Minibinder variants against Beckwithbacteria glutamyl-tRNA amidotransferase

The target is glutamyl-tRNA amidotransferase from Candidatus Beckwithbacteria, possibly a single domain of it.

Target sequence: MLRAKIREDFLTAYKAKLTTQADALRSIESVLKQVEIDTRKELSDEDVVKILRTELKKREEAIGFYIKGNRKDLADKETFEKELIKTYLPTQMSVEEIAKLVDQAKSQLGDNANFGQLMQKTMTLTAGKADGKTVSEVVKTKLQ

Starting binder: SDDDKYEDYEIERARSMIAVLRRLLRDAPGGDPDTWMRIRLARAIRRLRKALFRIFRRRRRRRR

Here is the predicted structure of the unmutated complex.
Amino acid sequence: MLRAKIREDFLTAYKAKLTTQADALRSIESVLKQVEIDTRKELSDEDVVKILRTELKKREEAIGFYIKGNRKDLADKETFEKELIKTYLPTQMSVEEIAKLVDQAKSQLGDNANFGQLMQKTMTLTAGKADGKTVSEVVKTKLQ
Amino acid sequence: SDDDKYEDYEIERARSMIAVLRRLLRDAPGGDPDTWMRIRLARAIRRLRKALFRIFRRRRRRRR
């Protein structure tokens, strides 16, 4: 179970005195615990993945702002946490794989498909393995 | 407590980000074709301050 693996990995990092890893995992563990308290239910692996994808997006935004602010030290810290989170996520589709699905969606919908129709169809075809921002960028490119 | 430690980490992260965003906003050129960027910076600062407010409100409730 992904929830238990994250807790186990935190304890391993803490005992090994890997402070940077332990702090990142503590932050993730605390977010998951708060959601369990608020919803009063055990989190499935699917629930955990959704939460981690949200946390991943937060790190990506922070990295962008820190780079613009000439704070590479803080950007590197956020990058480390981002990469750690990614190790718990299923392999996400590449841009090339998403592009193939957009082409498939265009073929199924016909030449008159608009952005909304392509977006909805493509998101269905990704089966949750692609982030909506990435899909939208590829769809926009294909409609030019 | 563990909640306090997580909240302290989150507070420090938010304050660091707000400081960077305020500097970016202060240094942005006034005639910037990216007026959208200034709006994004201001919105991000507002989100972070709201998040801090929620943390302090939760602490106040716990300490009754």
């Amino acid at each position: 179970m992904l929830r238990a693996k994250i807790r186990e990995d935190f304890l391993t990092a803490y005992k090994a005195k890997l402070t940077t890893q332990a702090d990142a995992l503590r932050s993730i563990e605390s977010v998951l615990k708060q959601v369990e308290i608020d919803t009063r239910k055990e989190l499935s692996d699917e629930d955990v993945v959704k939460i981690l994808r949200t946390e991943l997006k937060k790190r990506e935004e922070a990295i962008g702002f820190y780079i613009k602010g000439n704070r590479k030290d803080l950007a590197d810290k956020e990058t480390f946490e981002k990469e750690l989170i990614k190790t718990y996520l299923p392999t996400q589709m590449s841009v090339e794989e998403i592009a193939k699905l957009v082409d498939q969606a265009k073929s199924q919908l016909g030449d008159n498909a608009n952005f909304g129709q392509l977006m909805q169809k493509t998101m269905t075809l990704t089966a949750g393995k692609a982030d909506g921002k990435t899909v939208s960028e590829v769809v926009k490119t294909k409609l030019q | 407590s563990d909640d306090d430690k997580y909240e302290d980490y989150e507070i420090e992260r938010a304050r660091s980000m707000i400081a960077v965003l305020r500097r970016l906003l202060r240094d942005a050129p006034g005639g910037d074709p990216d007026t959208w960027m200034r709006i994004r910076l201001a919105r991000a600062i507002r989100r972070l301050r709201k998040a801090l407010f929620r943390i302090f409100r939760r602490r106040r409730r716990r300490r009754r």

All structures and binding effects described here are computed, and none comes from an experiment.

The first mutant, D3Q+M37F, changes one residue in each of the binder's two helices. The starting design has no reliable placement on the target, so D3 and M37 have no contacts to assign. Predicted binding is stronger, and this mutant becomes the template, the best design so far on which further changes are made. F37 in helix 2 rests against target K68, while Q3 in helix 1 only grazes target S30, K33 and Q34. The ring may suit the hydrocarbon stem of the lysine, but either change could be responsible.

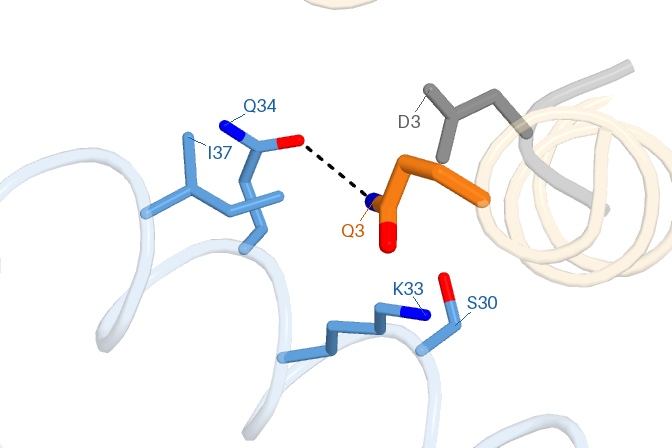
D3Q near target S30, K33 and Q34, with the old side chain in gray, the new one in orange and target residues in blue. Here and below, any dashes link polar atoms that lie close in one sampled model; a bond that most other predictions lack is treated as absent in the text.

L24M+F37M replaces the leucine lying against target K68 and G69 and returns F37, also on K68, to methionine. Computed binding goes down, and the template stays. No dependable bound structure emerges, perhaps because two flexible side chains define this patch less well than a leucine and a ring.

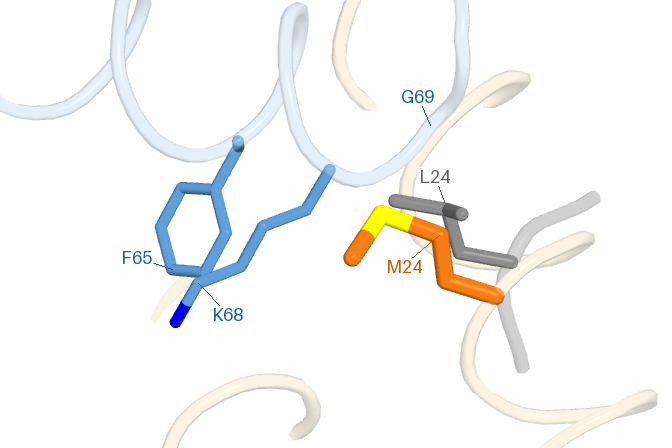
L24M beside target F65, K68 and G69.

In E7R+R13V, the old E7 has no consistent partner, whereas R13 forms salt bridges with target E78 and E81, close to the like charge of target R59. The calculation strongly disfavors the mutant and cannot place it reliably. Losing the salt bridges is a likely cause, although the charge reversal at position 7 may contribute.

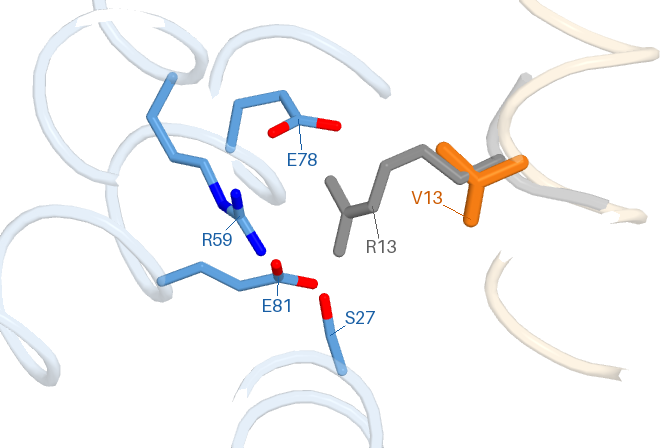
R13V laid onto the template's pose, with target S27, R59, E78 and E81.

Y9F+R23K alters two hydrogen bond donors. Y9 lies against target D23, S27 and K77 and bonds to E81, while R23 bonds to the backbone of target G69. Predicted binding is about the same, and the template is kept. F9 sits against target D23, R26 and S27, and K23 finds no lasting contact. Both hydrogen bonds thus appear dispensable while the ring stays in place.

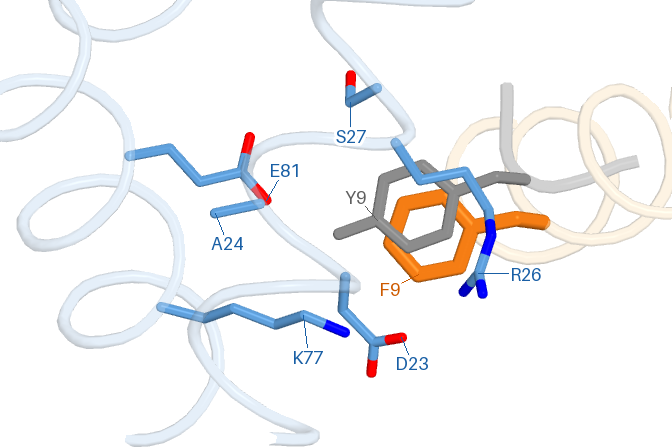
Y9F among target D23, R26, S27, K77 and E81.

Y9P+V20D+R23Y changes the same two residues along with V20, which touches target Y66. The combination is predicted to be very harmful and leaves the binding mode uncertain. Proline probably disturbs helix 1, and aspartate would put a charge against an aromatic surface, but the three effects cannot be separated.

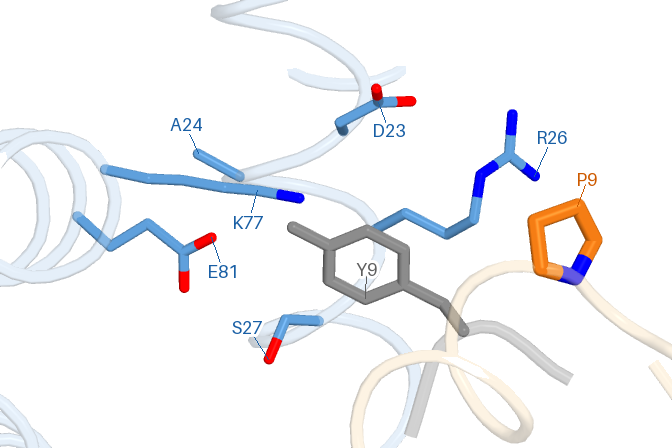
Y9P overlaid on the template's pose, near target D23, S27, K77 and E81.

L21V+L41A shortens two leucines, one on each helix, that both contact target F65. Computed binding goes up, and both changes are carried forward. V21 and A41 still reach F65, and binder M17 gains a contact with target E61. Smaller side chains may let the helices settle more comfortably around the target's ring.

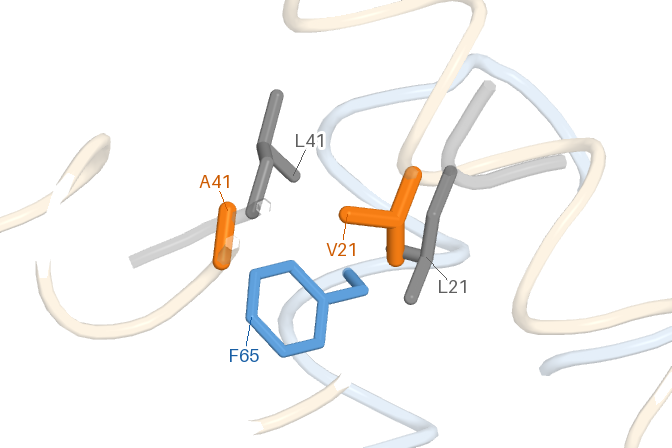
L21V+L41A around target F65.

E10V+A41R replaces a glutamate that touches and hydrogen-bonds to target S27, together with the new alanine on target F65. Predicted binding is much weaker. With no trustworthy complex to inspect, a plausible reading is that arginine is too bulky and polar for this spot, on top of any cost from the lost hydrogen bond.

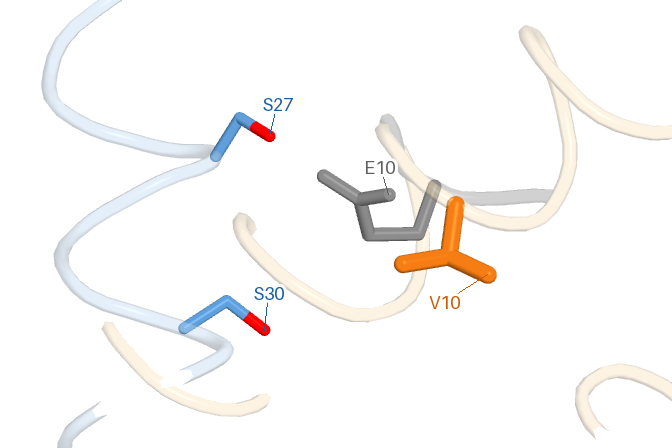
E10V on the template's pose, with target S27 and S30.

E10V+A44R repeats the change opposite target S27 and puts arginine in place of A44, another neighbor of target F65. This mutant is disfavored by the calculation. R44 keeps the F65 contact and forms a salt bridge with target E61, but V10 has no stable partner, and binder M17 loses both its E61 contact and its backbone hydrogen bond to target Y66. The new bridge apparently fails to cover these losses. Since the previous mutant shares E10V, arginine seems less costly at 44 than at 41.

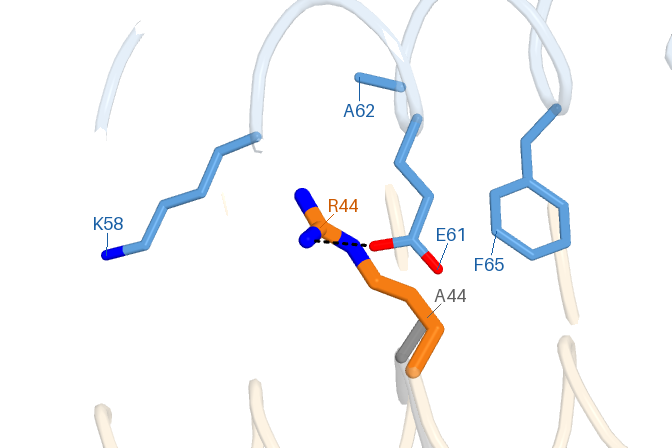
A44R with target K58, E61, A62 and F65.

L24M+F37Y changes L24, on target K68 and G69, and adds a hydroxyl to F37, on target F65 and K68. Computed binding drops sharply. Both new residues keep those contacts, M24 also reaches F65, and binder D34 gains a salt bridge with K68, while binder R23 loses its bond to G69. The contacts do not explain so large a drop, especially as Y9F+R23K loses the same bond harmlessly.

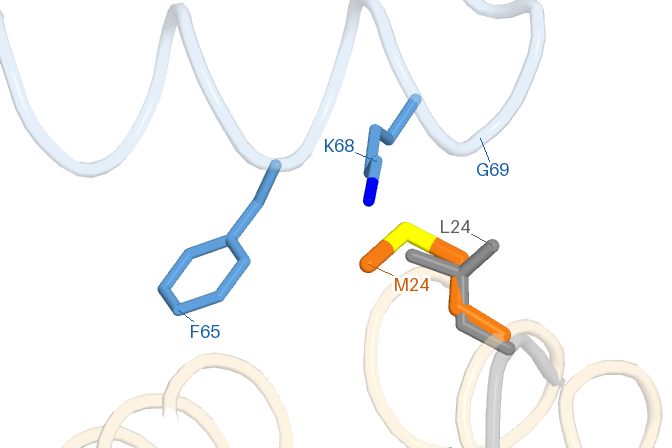
L24M next to target F65, K68 and G69.

V20W+L24I enlarges the valine on target Y66 and moves the branch point of the leucine on target K68 and G69. The pair is strongly disfavored, and its position on the target is unresolved. Tryptophan may crowd Y66, and isoleucine may fit less well against the shallow surface at G69.

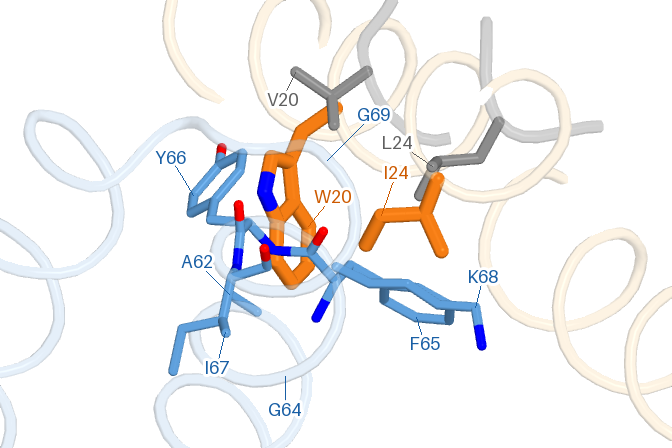
V20W+L24I superimposed on the template's pose, with target F65, Y66, K68 and G69.

E7P+R40Q involves two marginal contacts: E7 brushes target S30 and Q34, and R40 brushes target E61 and F65. Predicted binding is far weaker, with no well-defined complex. As little direct contact is at stake, distortion of helix 1 by proline is the likelier cause, though R40Q is not tested alone.

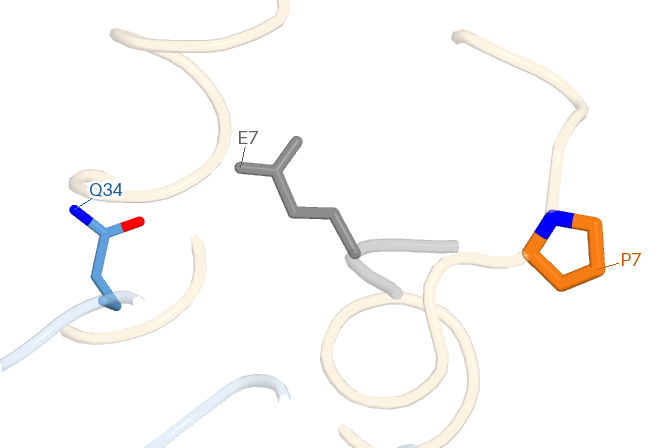
E7P laid onto the template's pose, near target Q34.

Y9V+F37L exchanges two rings for aliphatic side chains. Y9 contacts target D23, S27, K77 and E81, and F37 contacts target F65 and K68. The changes are predicted to be very harmful, and the binder has no reliable placement. Given that phenylalanine is tolerated at position 9, the broad face of a ring may be what matters at one or both sites.

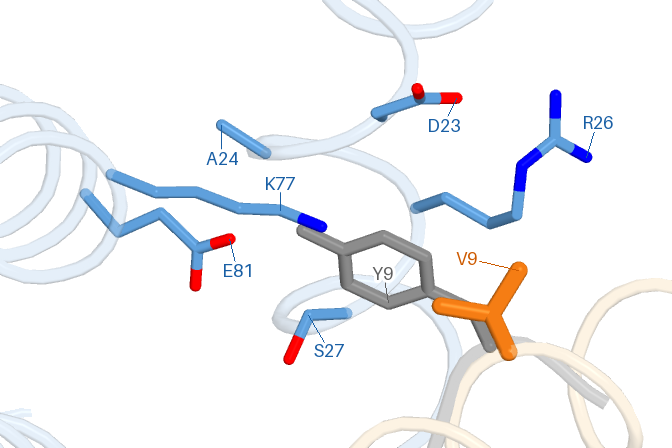
Y9V on the template's pose, among target D23, S27, K77 and E81.

Y6F+E7L removes the hydroxyl from Y6, which lies against target F10, R26, E29, S30 and K33, and the charge from E7, at the edge of target S30 and Q34. Computed binding falls steeply. No clear binding mode remains, possibly because this largely polar stretch of the target prefers polar partners.

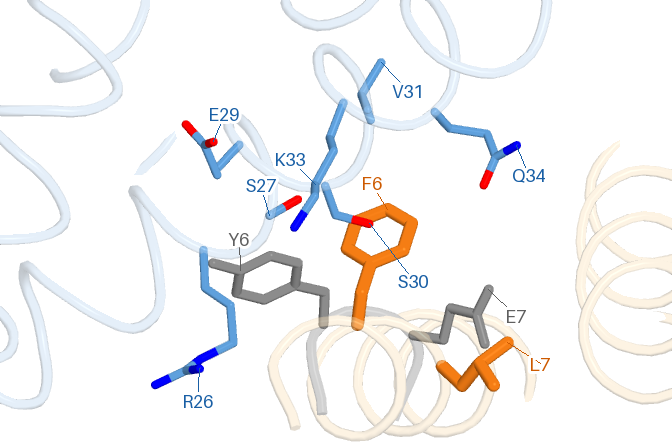
Y6F+E7L overlaid on the template's pose, with target R26, E29, S30, K33 and Q34.

In S16A+M17L+P33E, the old S16 skims target Y66 and L74, and P33 has no regular contact. M17 lies against target E61, A62, F65 and Y66, with a backbone hydrogen bond to Y66. The calculation favors this mutant, which becomes the template. L17 keeps all of those contacts except E61, A16 remains marginal, and E33 has no steady partner. Elsewhere, binder R23 settles against target G69, while binder Y6 loses target E29 and binder R13 loses a hydrogen bond to target S27. Leucine may fill the site with less flexibility, and the other two changes may stabilize the helices, but none is isolated.

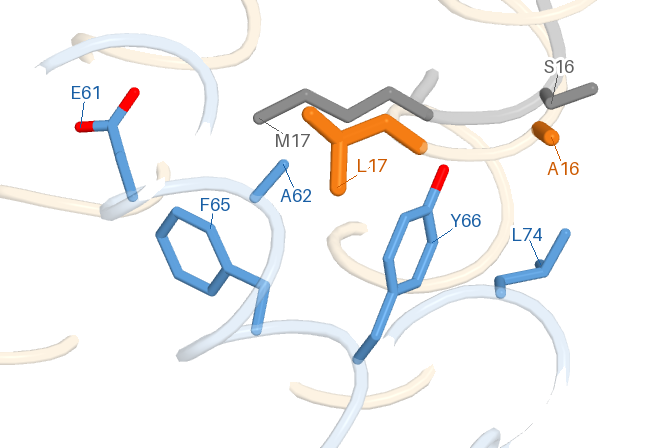
S16A+M17L with target E61, A62, F65, Y66 and L74.

Y6T+R13Y replaces Y6, now against target S27 and S30, and the arginine that bridges target E78 and E81. Predicted binding is much weaker, and the complex is poorly defined. Like valine, tyrosine at 13 offers no charge to the two glutamates, and losing the ring at 6 may add to the cost.

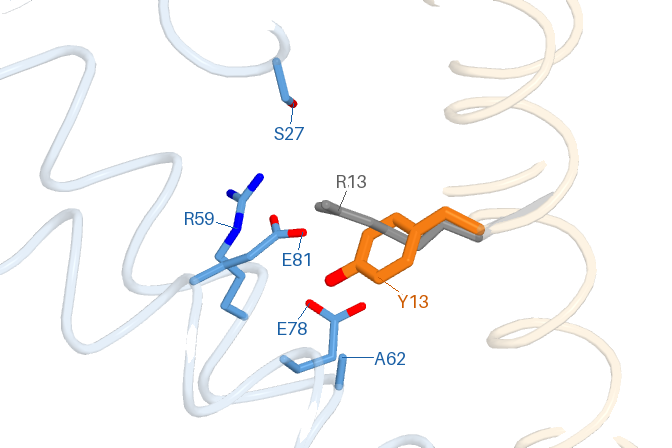
R13Y superimposed on the template's pose, with target S27, R59, E78 and E81.

A14T+P29G changes a helix 1 residue and a loop residue, neither in steady contact with the target. The pair is predicted to be helpful and joins the template. T14 and G29 also lack direct partners, but binder Y9 regains target D23 and binder R13 recovers its hydrogen bond to target S27, while binder A41 leaves target F65. The benefit is probably indirect, perhaps a small shift in how the helices sit.

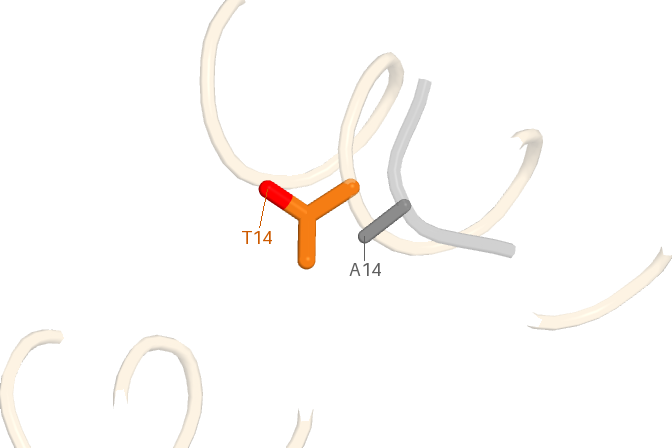
A14T, with no target residue close enough to be drawn.

V21M+L24F enlarges V21, on target F65, and L24, on target F65, K68 and G69. Computed binding goes down a long way, and the template stays. The mutant cannot be placed with confidence, which would fit overcrowding around F65.

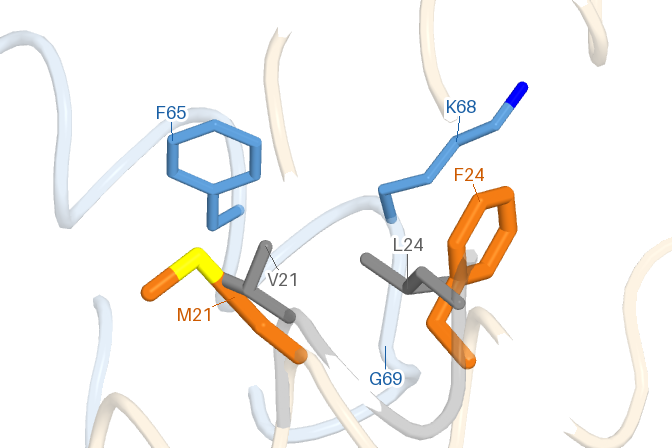
V21M+L24F on the template's pose, beside target F65, K68 and G69.

The best design overall is D3Q+A14T+S16A+M17L+L21V+P29G+P33E+M37F+L41A. Its predicted binding is far stronger than that of the start, and its interface is modelled with confidence.

Final binder: SDQDKYEDYEIERTRALIAVVRRLLRDAGGGDEDTWFRIRAARAIRRLRKALFRIFRRRRRRRR

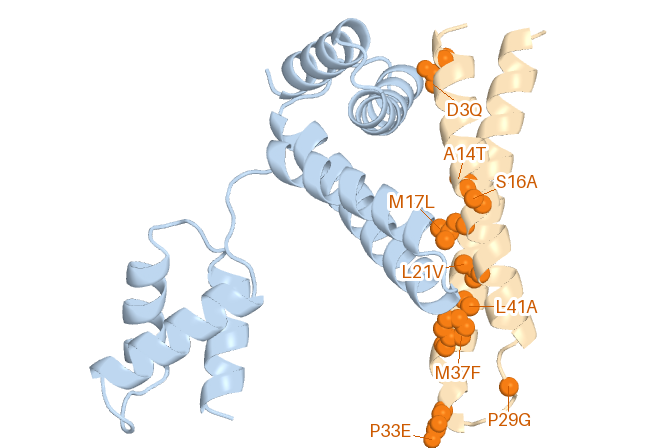
The whole final complex, with the target in pale blue, the binder in pale orange and side chains that differ from the start as orange spheres.

The predictions favor a binder that covers target A62, F65, Y66, K68 and G69 with closely fitted nonpolar side chains. Binder L17, V20, V21 and L24 supply these from helix 1, and F37 and A44 from helix 2, with a small residue nearby at 41. Further along helix 1, the favored designs keep a positive R13 against target E78 and E81, a tyrosine at 6 against target F10, R26, E29 and S30, and a ring at 9, tyrosine or phenylalanine, against target D23 and S27. Binder R47 also forms a salt bridge with target E61, and binder R58 touches target Q34, though neither is varied.

The calculation disfavors mutants that add bulk or charge around target F65 and Y66, replace binder L24 or F37, remove the charge at 13 or the rings at 6 and 9, make E7 or E10 nonpolar, or put proline into helix 1. Every mutant combines several changes, so these preferences for single positions remain inferences.